Biochemist: The target is a penicillin-binding protein transpeptidase domain-containing protein from Holdemanella biformis: MQSSLKISSVEQVELLENLYRNNFNFTPANIHAVKNSIHLTASENGEFYGKTGTGRVNGQDINGWFIGFIESQNNTYFFSTNIQSEQRATGSKASDIALSILSDLNIWK

The starting antibody Fv, numbered sequentially along each chain, is: VH: QVQLQESGAELMKPGASVKLSCKTSGYTFTDYNIEWLKQRPGHGLEWVGEINPKNGKTKYNEKFKGRATFTADTSSNMAYMQLSSLTTEDSAIYYCARGMGKFPGSLDYWGQGTSVTVSS VL: DIVMTQSPSSLSVSAGEKVTLSCKSSQSHYGGVVIIPPPAWYQQKPGQAPKLLIYGTSTRASGVPDRFTGSGSGTDFTLTISSVQAEDLAVYYCQNHLNNQLTFGAGTKLELK

Computed backbone of the complex, before any changes:
């Protein structure tokens, strides 16, 4: 079943941060490969990484999430967002919301 | 040799206004924000606000909005903070500091601090 | 907005001891997005301006001895001094930022026994 694992946005961000910092003792090559696979884009702010997902129940998209991090020159920002609805809660909608908020916070543009 | 040099100590009366200066050297002034901080003796650091010298855009801590005003003079590489309607709670050391990079979150160079004393 | 909680408020240690300073950040729930902004650490010796030690959670600023180590897990951040020296006596502040607002912890005062 898609999206049957229920962890909070806080737990998601903590796991991503620990992977990024290699707190699980994975090989550097494996960390690098994961990082490259989730690279989304670049801008004057730096490099944007992330992954969306959509949880579906009874044919309805009821859970959308977007998790990632932004590498700027001096900082790395970790973020997660989750939306839930009776329908049409997709990862794409979660990413749109997150990008709008990150822009308002002057973290990404 | 990045340097931020602040103006000298100020002795003020309640209700007055004070203007503090921060002279920068050793880097391109317009490439970095200037952050202003307040520290009362024996207390922590409190952010007053910031100015982007390139475009003059400012942000203020809500606690100081309406009383604090930041300006920057790119011809002299000077940043200024004016604080109006002074009370004894404004007695503190005020720092200017440089924000790292284009989107600052860390303060890599600091002025030496300006002591402001407000007493009746 | 972000609240930075430092502990302990003061600490008295012998030279050569390992010291760990704690900084806990509240989370930002801005518009349904959870964000962990990276903290910085500052050292302030008596009568001096603060000095940047660590930025981006774990990156040492230029000229900072490698006995200073920053680390983080979730919203729990630490500054570790592996072997305290006399010149390390200071107040240490952690700091974060979000929405162009900078927030400092209350500080940890490090004293030598």
């Amino acid at each position: 079943m898609q999206s049957s694992l229920k962890i909070s946005s806080v737990e998601q961000v903590e796991l991503l941060e620990n992977l990024y910092r290699n707190n699980f003792n994975f090989t550097p090559a494996n960390i690098h490969a994961v990082k490259n696979s989730i690279h989304l884009t670049a801008s004057e702010n730096g490099e944007f990484y992330g992954k969306t997902g959509t949880g579906r129940v009874n044919g309805q998209d009821i859970n959308g999430w977007f998790i990632g991090f932004i590498e700027s020159q001096n900082n790395t920002y970790f973020f997660s967002t989750n939306i839930q609805s009776e329908q049409r809660a997709t990862g794409s909608k979660a990413s749109d919301i997150a990008l709008s908020i990150l822009s308002d916070l002057n973290i990404w543009k | 040799q990045v340097q931020l040099q602040e103006s000298g100590a100020e002795l003020m009366k309640p209700g007055a206004s004070v203007k503090l200066s921060c002279k920068t050297s050793g880097y391109t002034f317009t490439d970095y924000n200037i952050e202003w901080l307040k520290q009362r003796p024996g207390h922590g650091l409190e952010w007053v606000g910031e100015i982007n010298p390139k475009n003059g855009k400012t942000k203020y801590n809500e606690k100081f909005k309406g009383r604090a005003t930041f300006t920057a003079d790119t011809s002299s590489n000077m940043a200024y903070m004016q604080l109006s309607s002074l009370t004894t709670e404004d007695s503190a050391i005020y720092y200017c500091a440089r924000g790292m990079g284009k989107f600052p979150g860390s303060l890599d160079y600091w002025g030496q601090g300006t002591s402001v004393t407000v007493s009746s | 907005d972000i609240v930075m909680t430092q502990s302990p408020s003061s600490l008295s240690v012998s030279a050569g001891e390992k010291v760990t300073l704690s900084c806990k950040s509240s989370q930002s729930h801005y518009g349904g997005v959870v964000i962990i902004p990276p903290p910085a650490w500052y050292q302030q010796k008596p009568g001096q301006a603060p000095k940047l030690l660590i930025y981006g959670t774990s990156t040492r600023a230029s000229g900072v001895p490698d006995r200073f180590t920053g680390s983080g897990s979730g919203t729990d951040f630490t500054l570790t001094i592996s072997s305290v020296q006399a010149e390390d006596l200071a107040v240490y502040y952690c700091q974060n930022h979000l929405n162009n607002q900078l927030t400092f912890g209350a500080g940890t005062k490090l004293e030598l026994k």

Structural biologist: All structures and outcomes here are computed predictions, untested by experiment.

Biochemist: What do heavy G101D and light S58D do together?

Structural biologist: They make a poorer predicted binder. Heavy Gly101 in CDR-H3 grazes target Gln73 and Asn74, and light Ser58 in CDR-L2 grazes target Arg21. An aspartate might pair with that arginine, but the variant has no reliable pose, and neither mutation can be singled out.

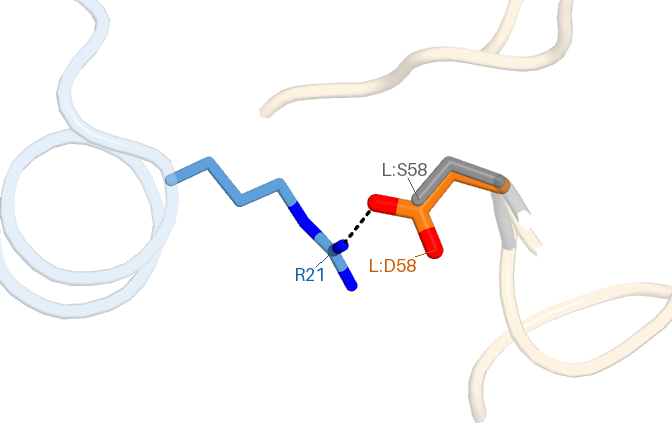
Light S58D near target Arg21, with the old side chain gray, the new one orange and target residues blue. These views use one predicted model apiece and draw its polar contacts as dashes; the description keeps to bonds found in a majority of the models.

Biochemist: And heavy G99N?

Structural biologist: Predicted affinity decreases. This CDR-H3 glycine has no consistent target contact, yet with asparagine the binding mode becomes uncertain. The loop may need glycine's flexibility.

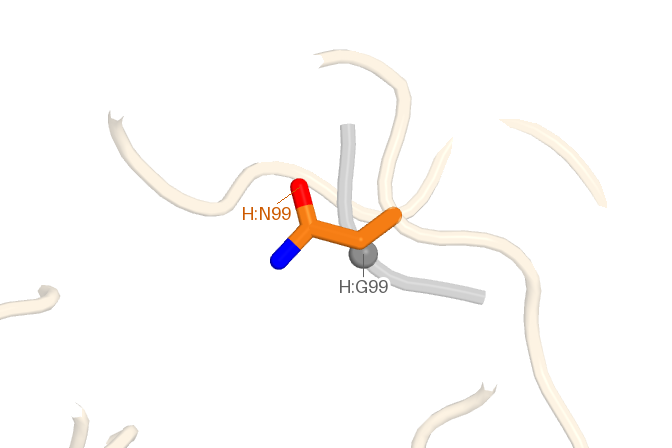
Heavy G99N, with no target residue close enough to draw.

Biochemist: What about light L98S with light N100G?

Structural biologist: The pair is predicted to destabilize the complex. In CDR-L3, Leu98 brushes target Leu105 and Ile107, while Asn100 brushes target Leu105 and Asn106. Trimming both could remove support at the interface's edge, but no dependable pose shows it.

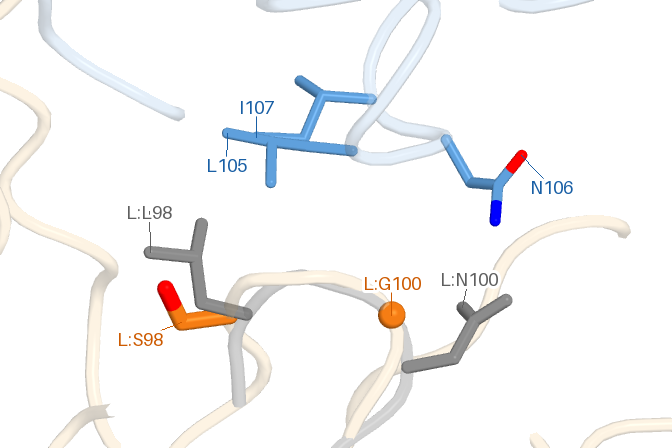
Light L98S and N100G beside target Leu105, Asn106 and Ile107.

Biochemist: Suppose the only mutation is heavy G101S?

Structural biologist: That is a poorer predicted binder, with no clear placement on the target. Even a small, neutral side chain is costly, so space beside target Gln73 and Asn74 may be tight, or the backbone may need glycine.

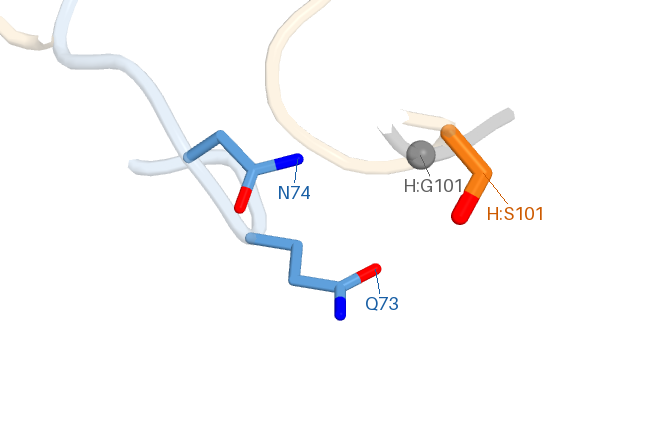
Heavy G101S, laid onto the earlier design's pose, near target Gln73 and Asn74.

Biochemist: How does light Y55F fare?

Structural biologist: Predicted affinity is essentially unchanged. Either ring at this framework position rests against target Asn74, so the hydroxyl appears dispensable. The parent sequence keeps tyrosine.

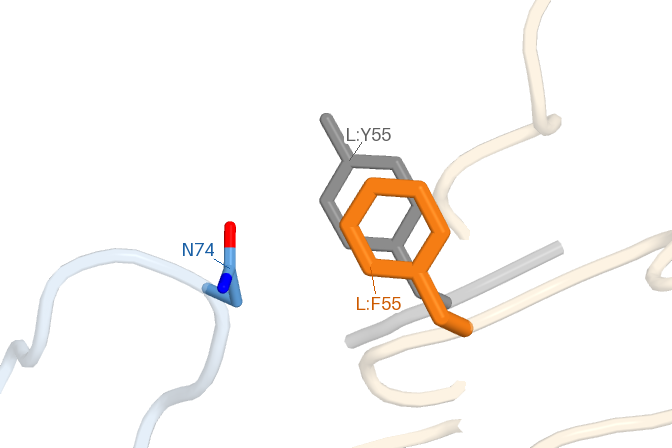
Light Y55F beside target Asn74.

Biochemist: And light G31L?

Structural biologist: It is predicted to destabilize the complex. Gly31 in CDR-L1 skims Ile97 and Ile101 on a target helix. Leucine would match their hydrophobicity, but the pose becomes unreliable, perhaps because bulk alters the loop's shape.

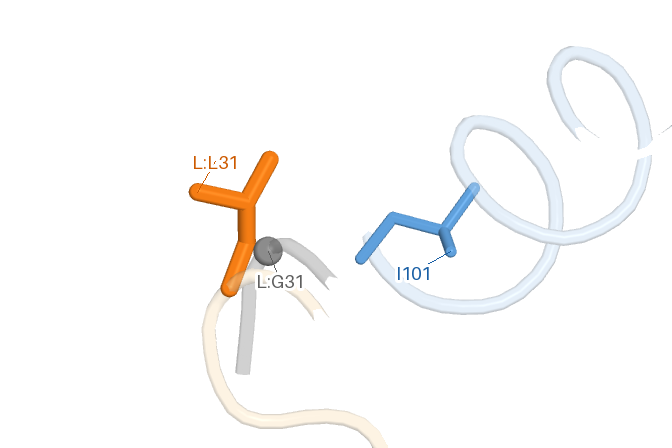
Light G31L near target Ile101.

Biochemist: What happens next door with light Y30R?

Structural biologist: Predicted affinity falls. Tyr30 lies against target Ile101 and Leu105, and the arginine variant cannot be placed with confidence. A flexible, charged side chain probably covers this hydrophobic patch less well than a ring.

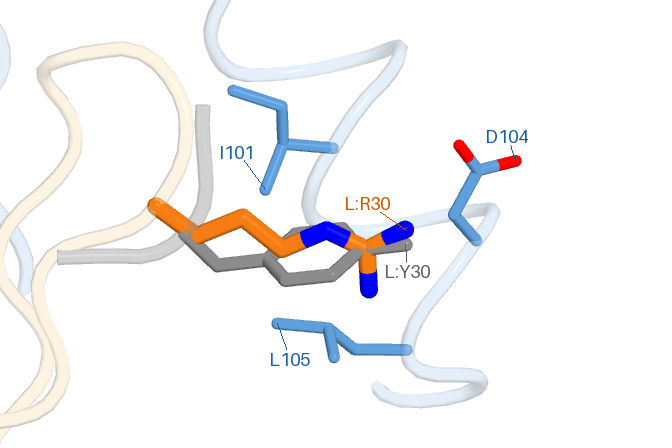
Light Y30R with target Ile101, Asp104 and Leu105.

Biochemist: What does light I35F do?

Structural biologist: It gives a poorer predicted binder, without a trustworthy pose. Ile35 in CDR-L1 contacts target Ile107, between two binder residues that hydrogen-bond to a target strand. A rigid ring may be too large there.

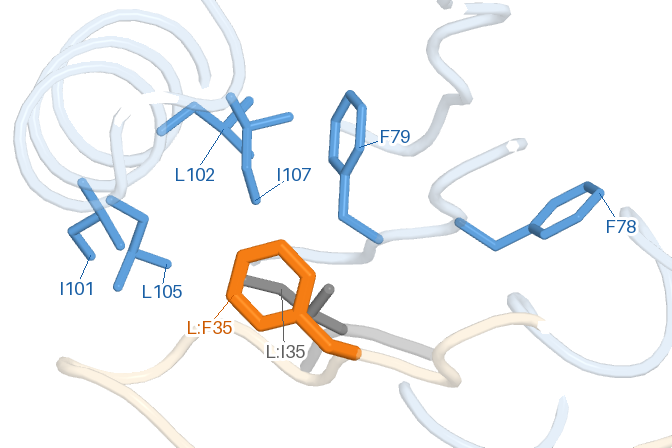
Light I35F among target Phe78, Phe79, Ile101, Leu102, Leu105 and Ile107.

Biochemist: How about heavy N33D with light P39A?

Structural biologist: Predicted affinity increases, and this becomes the parent sequence. Neither position, in CDR-H1 and CDR-L1 respectively, touches the target consistently before or after. Heavy Phe103 does gain a backbone hydrogen bond to target Asn75. The loops may settle differently, but the step cannot show which mutation matters.

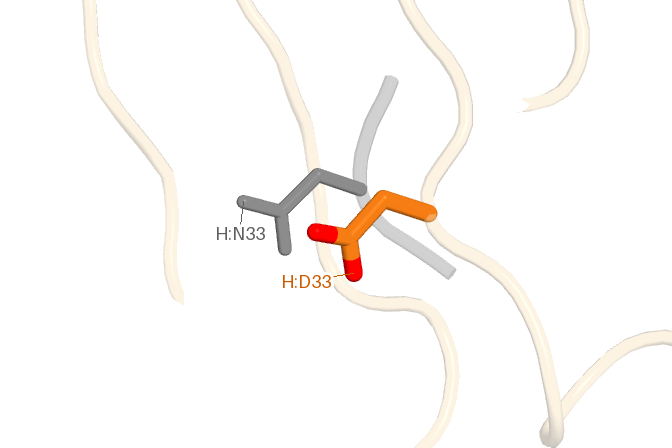
Heavy N33D, with no target residue within drawing range.

Biochemist: On that parent sequence, what does light Y30F do?

Structural biologist: It is predicted to stabilize the complex and is carried forward. The ring still meets target Leu105, although it no longer packs against target Ile101. Taken with Y30R, this suggests the patch prefers a nonpolar ring, free of charge or hydroxyl.

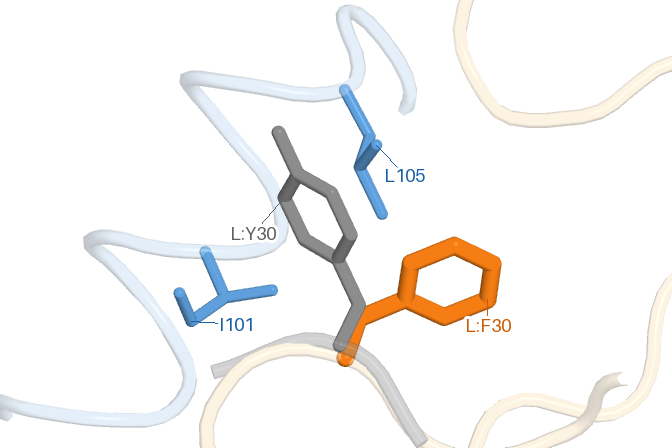
Light Y30F beside target Ile101 and Leu105.

Biochemist: And heavy K102N?

Structural biologist: Predicted affinity decreases, so lysine stays. Both residues hydrogen-bond from CDR-H3 to the backbone of target Glu44, and the variant gains a hydrogen bond from light Thr57 to target Arg21. Those contacts don't explain the loss. Charge might, since the lysine forms a salt bridge with Glu44 in the starting model.

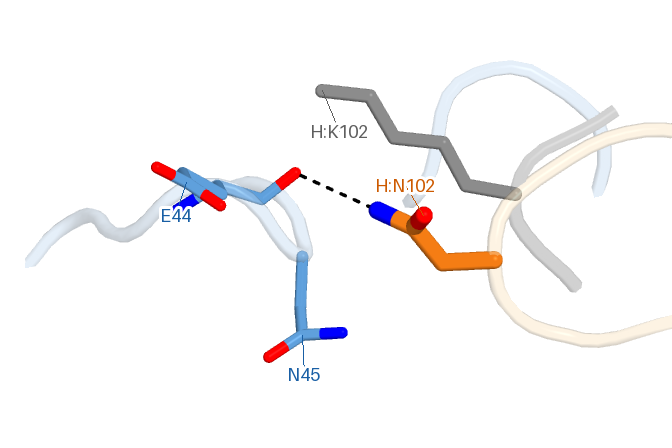
Heavy K102N near target Glu44 and Asn45.

Biochemist: What about its neighbor, heavy F103R?

Structural biologist: That is a better predicted binder and the new parent sequence. Phe103 lies against target Asn45, Ser72 and Ile107, with its backbone bonded to target Asn75. Arginine only grazes target Asn45, Asn75, Asn106 and Ile107, while light Ile35 gains contact with target Leu102. Arginine may suit these largely polar surroundings, but its sparse contacts don't account for the gain.

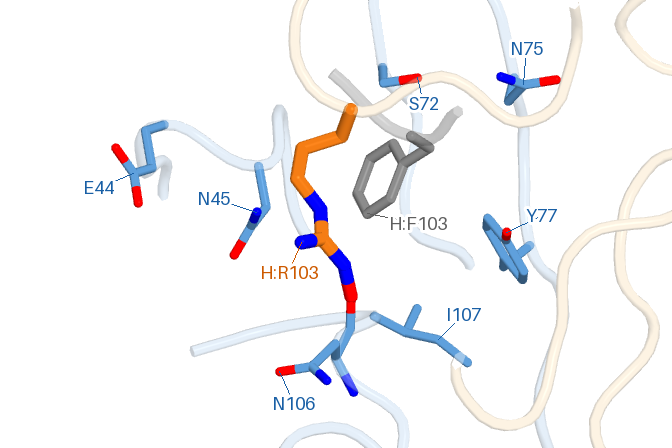
Heavy F103R with target residues including Glu44, Asn45, Asn75 and Ile107.

Biochemist: What comes of light G31I with light I36V?

Structural biologist: Predicted affinity drops sharply. Like glycine, Ile31 only skims target Ile97 and Ile101. Val36 retains isoleucine's contact with target Val13 and its backbone hydrogen bond to target Phe78. Light Phe30 even regains target Ile101, and light Ser58 bonds to target Arg21, so the contacts leave the drop unexplained. G31L casts suspicion on bulk at position 31, but the shorter valine could also contribute.

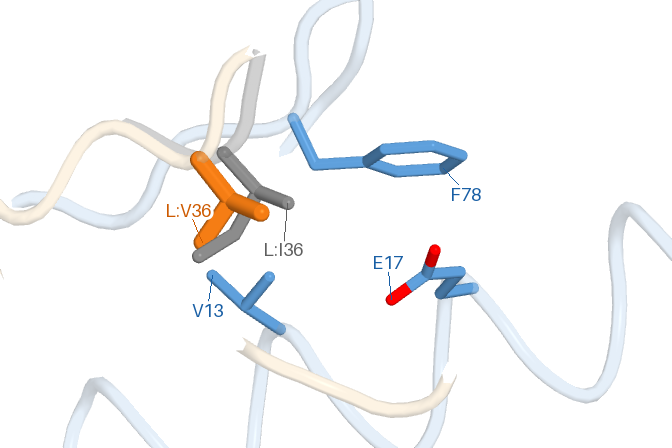
Light I36V with target Val13, Glu17 and Phe78.

Biochemist: And heavy K102I with light T57Y?

Structural biologist: They are predicted to destabilize the complex substantially. Heavy position 102 trades a glancing contact with target Glu44 for one with target Gln73. In CDR-L2, Thr57 only brushes target Arg21, whereas tyrosine packs against it and target Glu17. Light Ile36 also reaches Glu17 and light His97 bonds to target Tyr77, but light Ile35 loses target Leu102. Removing the lysine's charge may hurt, as with K102N, though the tyrosine's share is unknown.

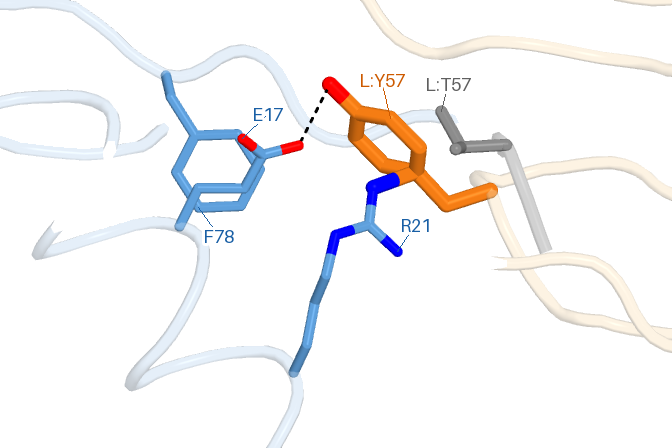
Light T57Y with target Glu17, Arg21 and Phe78.

Biochemist: What does light P37V do?

Structural biologist: Predicted affinity stays about level, so the parent sequence keeps proline. Either residue at this CDR-L1 position sits against target Tyr77. Light Ile36 adds contacts with target Glu14, Glu17 and Phe78, while light Asn100 loses its hydrogen bond to target Asn106. A compact nonpolar side chain seems sufficient.

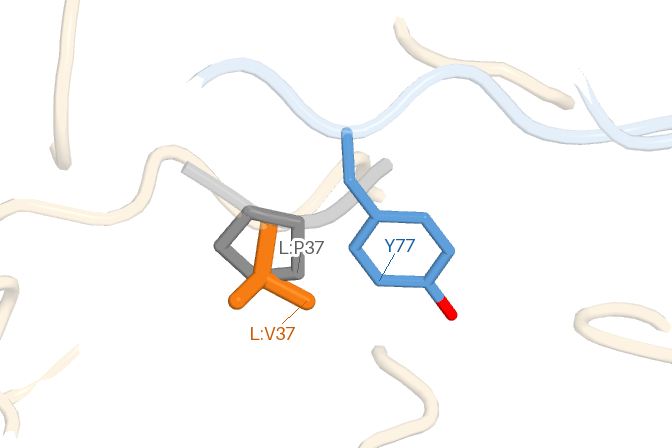
Light P37V beside target Tyr77.

Biochemist: Which design is best overall?

Structural biologist: The one carrying heavy N33D and F103R with light Y30F and P39A. It is a far better predicted binder than the start, with a confidently modelled interface: VH: QVQLQESGAELMKPGASVKLSCKTSGYTFTDYDIEWLKQRPGHGLEWVGEINPKNGKTKYNEKFKGRATFTADTSSNMAYMQLSSLTTEDSAIYYCARGMGKRPGSLDYWGQGTSVTVSS VL: DIVMTQSPSSLSVSAGEKVTLSCKSSQSHFGGVVIIPPAAWYQQKPGQAPKLLIYGTSTRASGVPDRFTGSGSGTDFTLTISSVQAEDLAVYYCQNHLNNQLTFGAGTKLELK

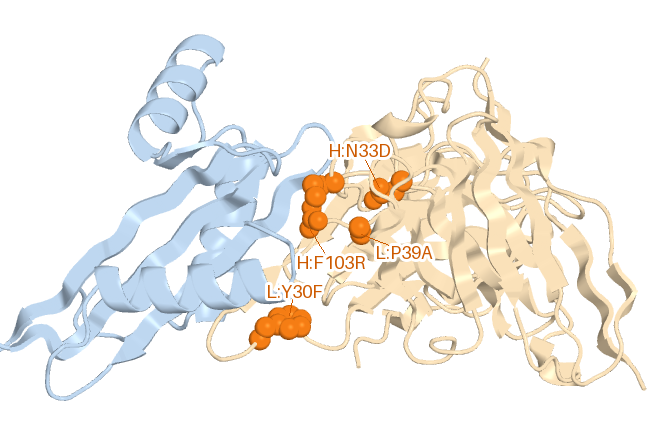
The final complex, target pale blue and binder pale orange, with side chains that differ from the start as orange spheres.

Biochemist: So what does this target want from a binder?

Structural biologist: The predictions favor a hydrophobic CDR-L1 running alongside a target strand, with light Val34 and Ile36 making backbone hydrogen bonds to target Ser80 and Phe78. Aliphatic side chains cover the nearby helices: light Val33 meets target Ile97, Ala98 and Ile101, light Val34 and Ile36 meet target Val13, and light Ile35 meets target Leu102 and Ile107. Light position 30 does best with phenylalanine against target Leu105, while target Tyr77 accepts proline or valine at light 37.

Around that core, heavy Met100 and an aromatic ring at light 55 contact target Asn74. Light His97 and Asn100 add hydrogen bonds, as do framework backbones facing target Glu17 and Arg21. Positive side chains are favored at heavy 102 and 103, near the target's Glu44 loop.

The predictions argue against replacing the glycines at heavy 99, heavy 101 and light 31, putting arginine at light 30, enlarging light 35 to phenylalanine, or trimming light 98 and 100 together.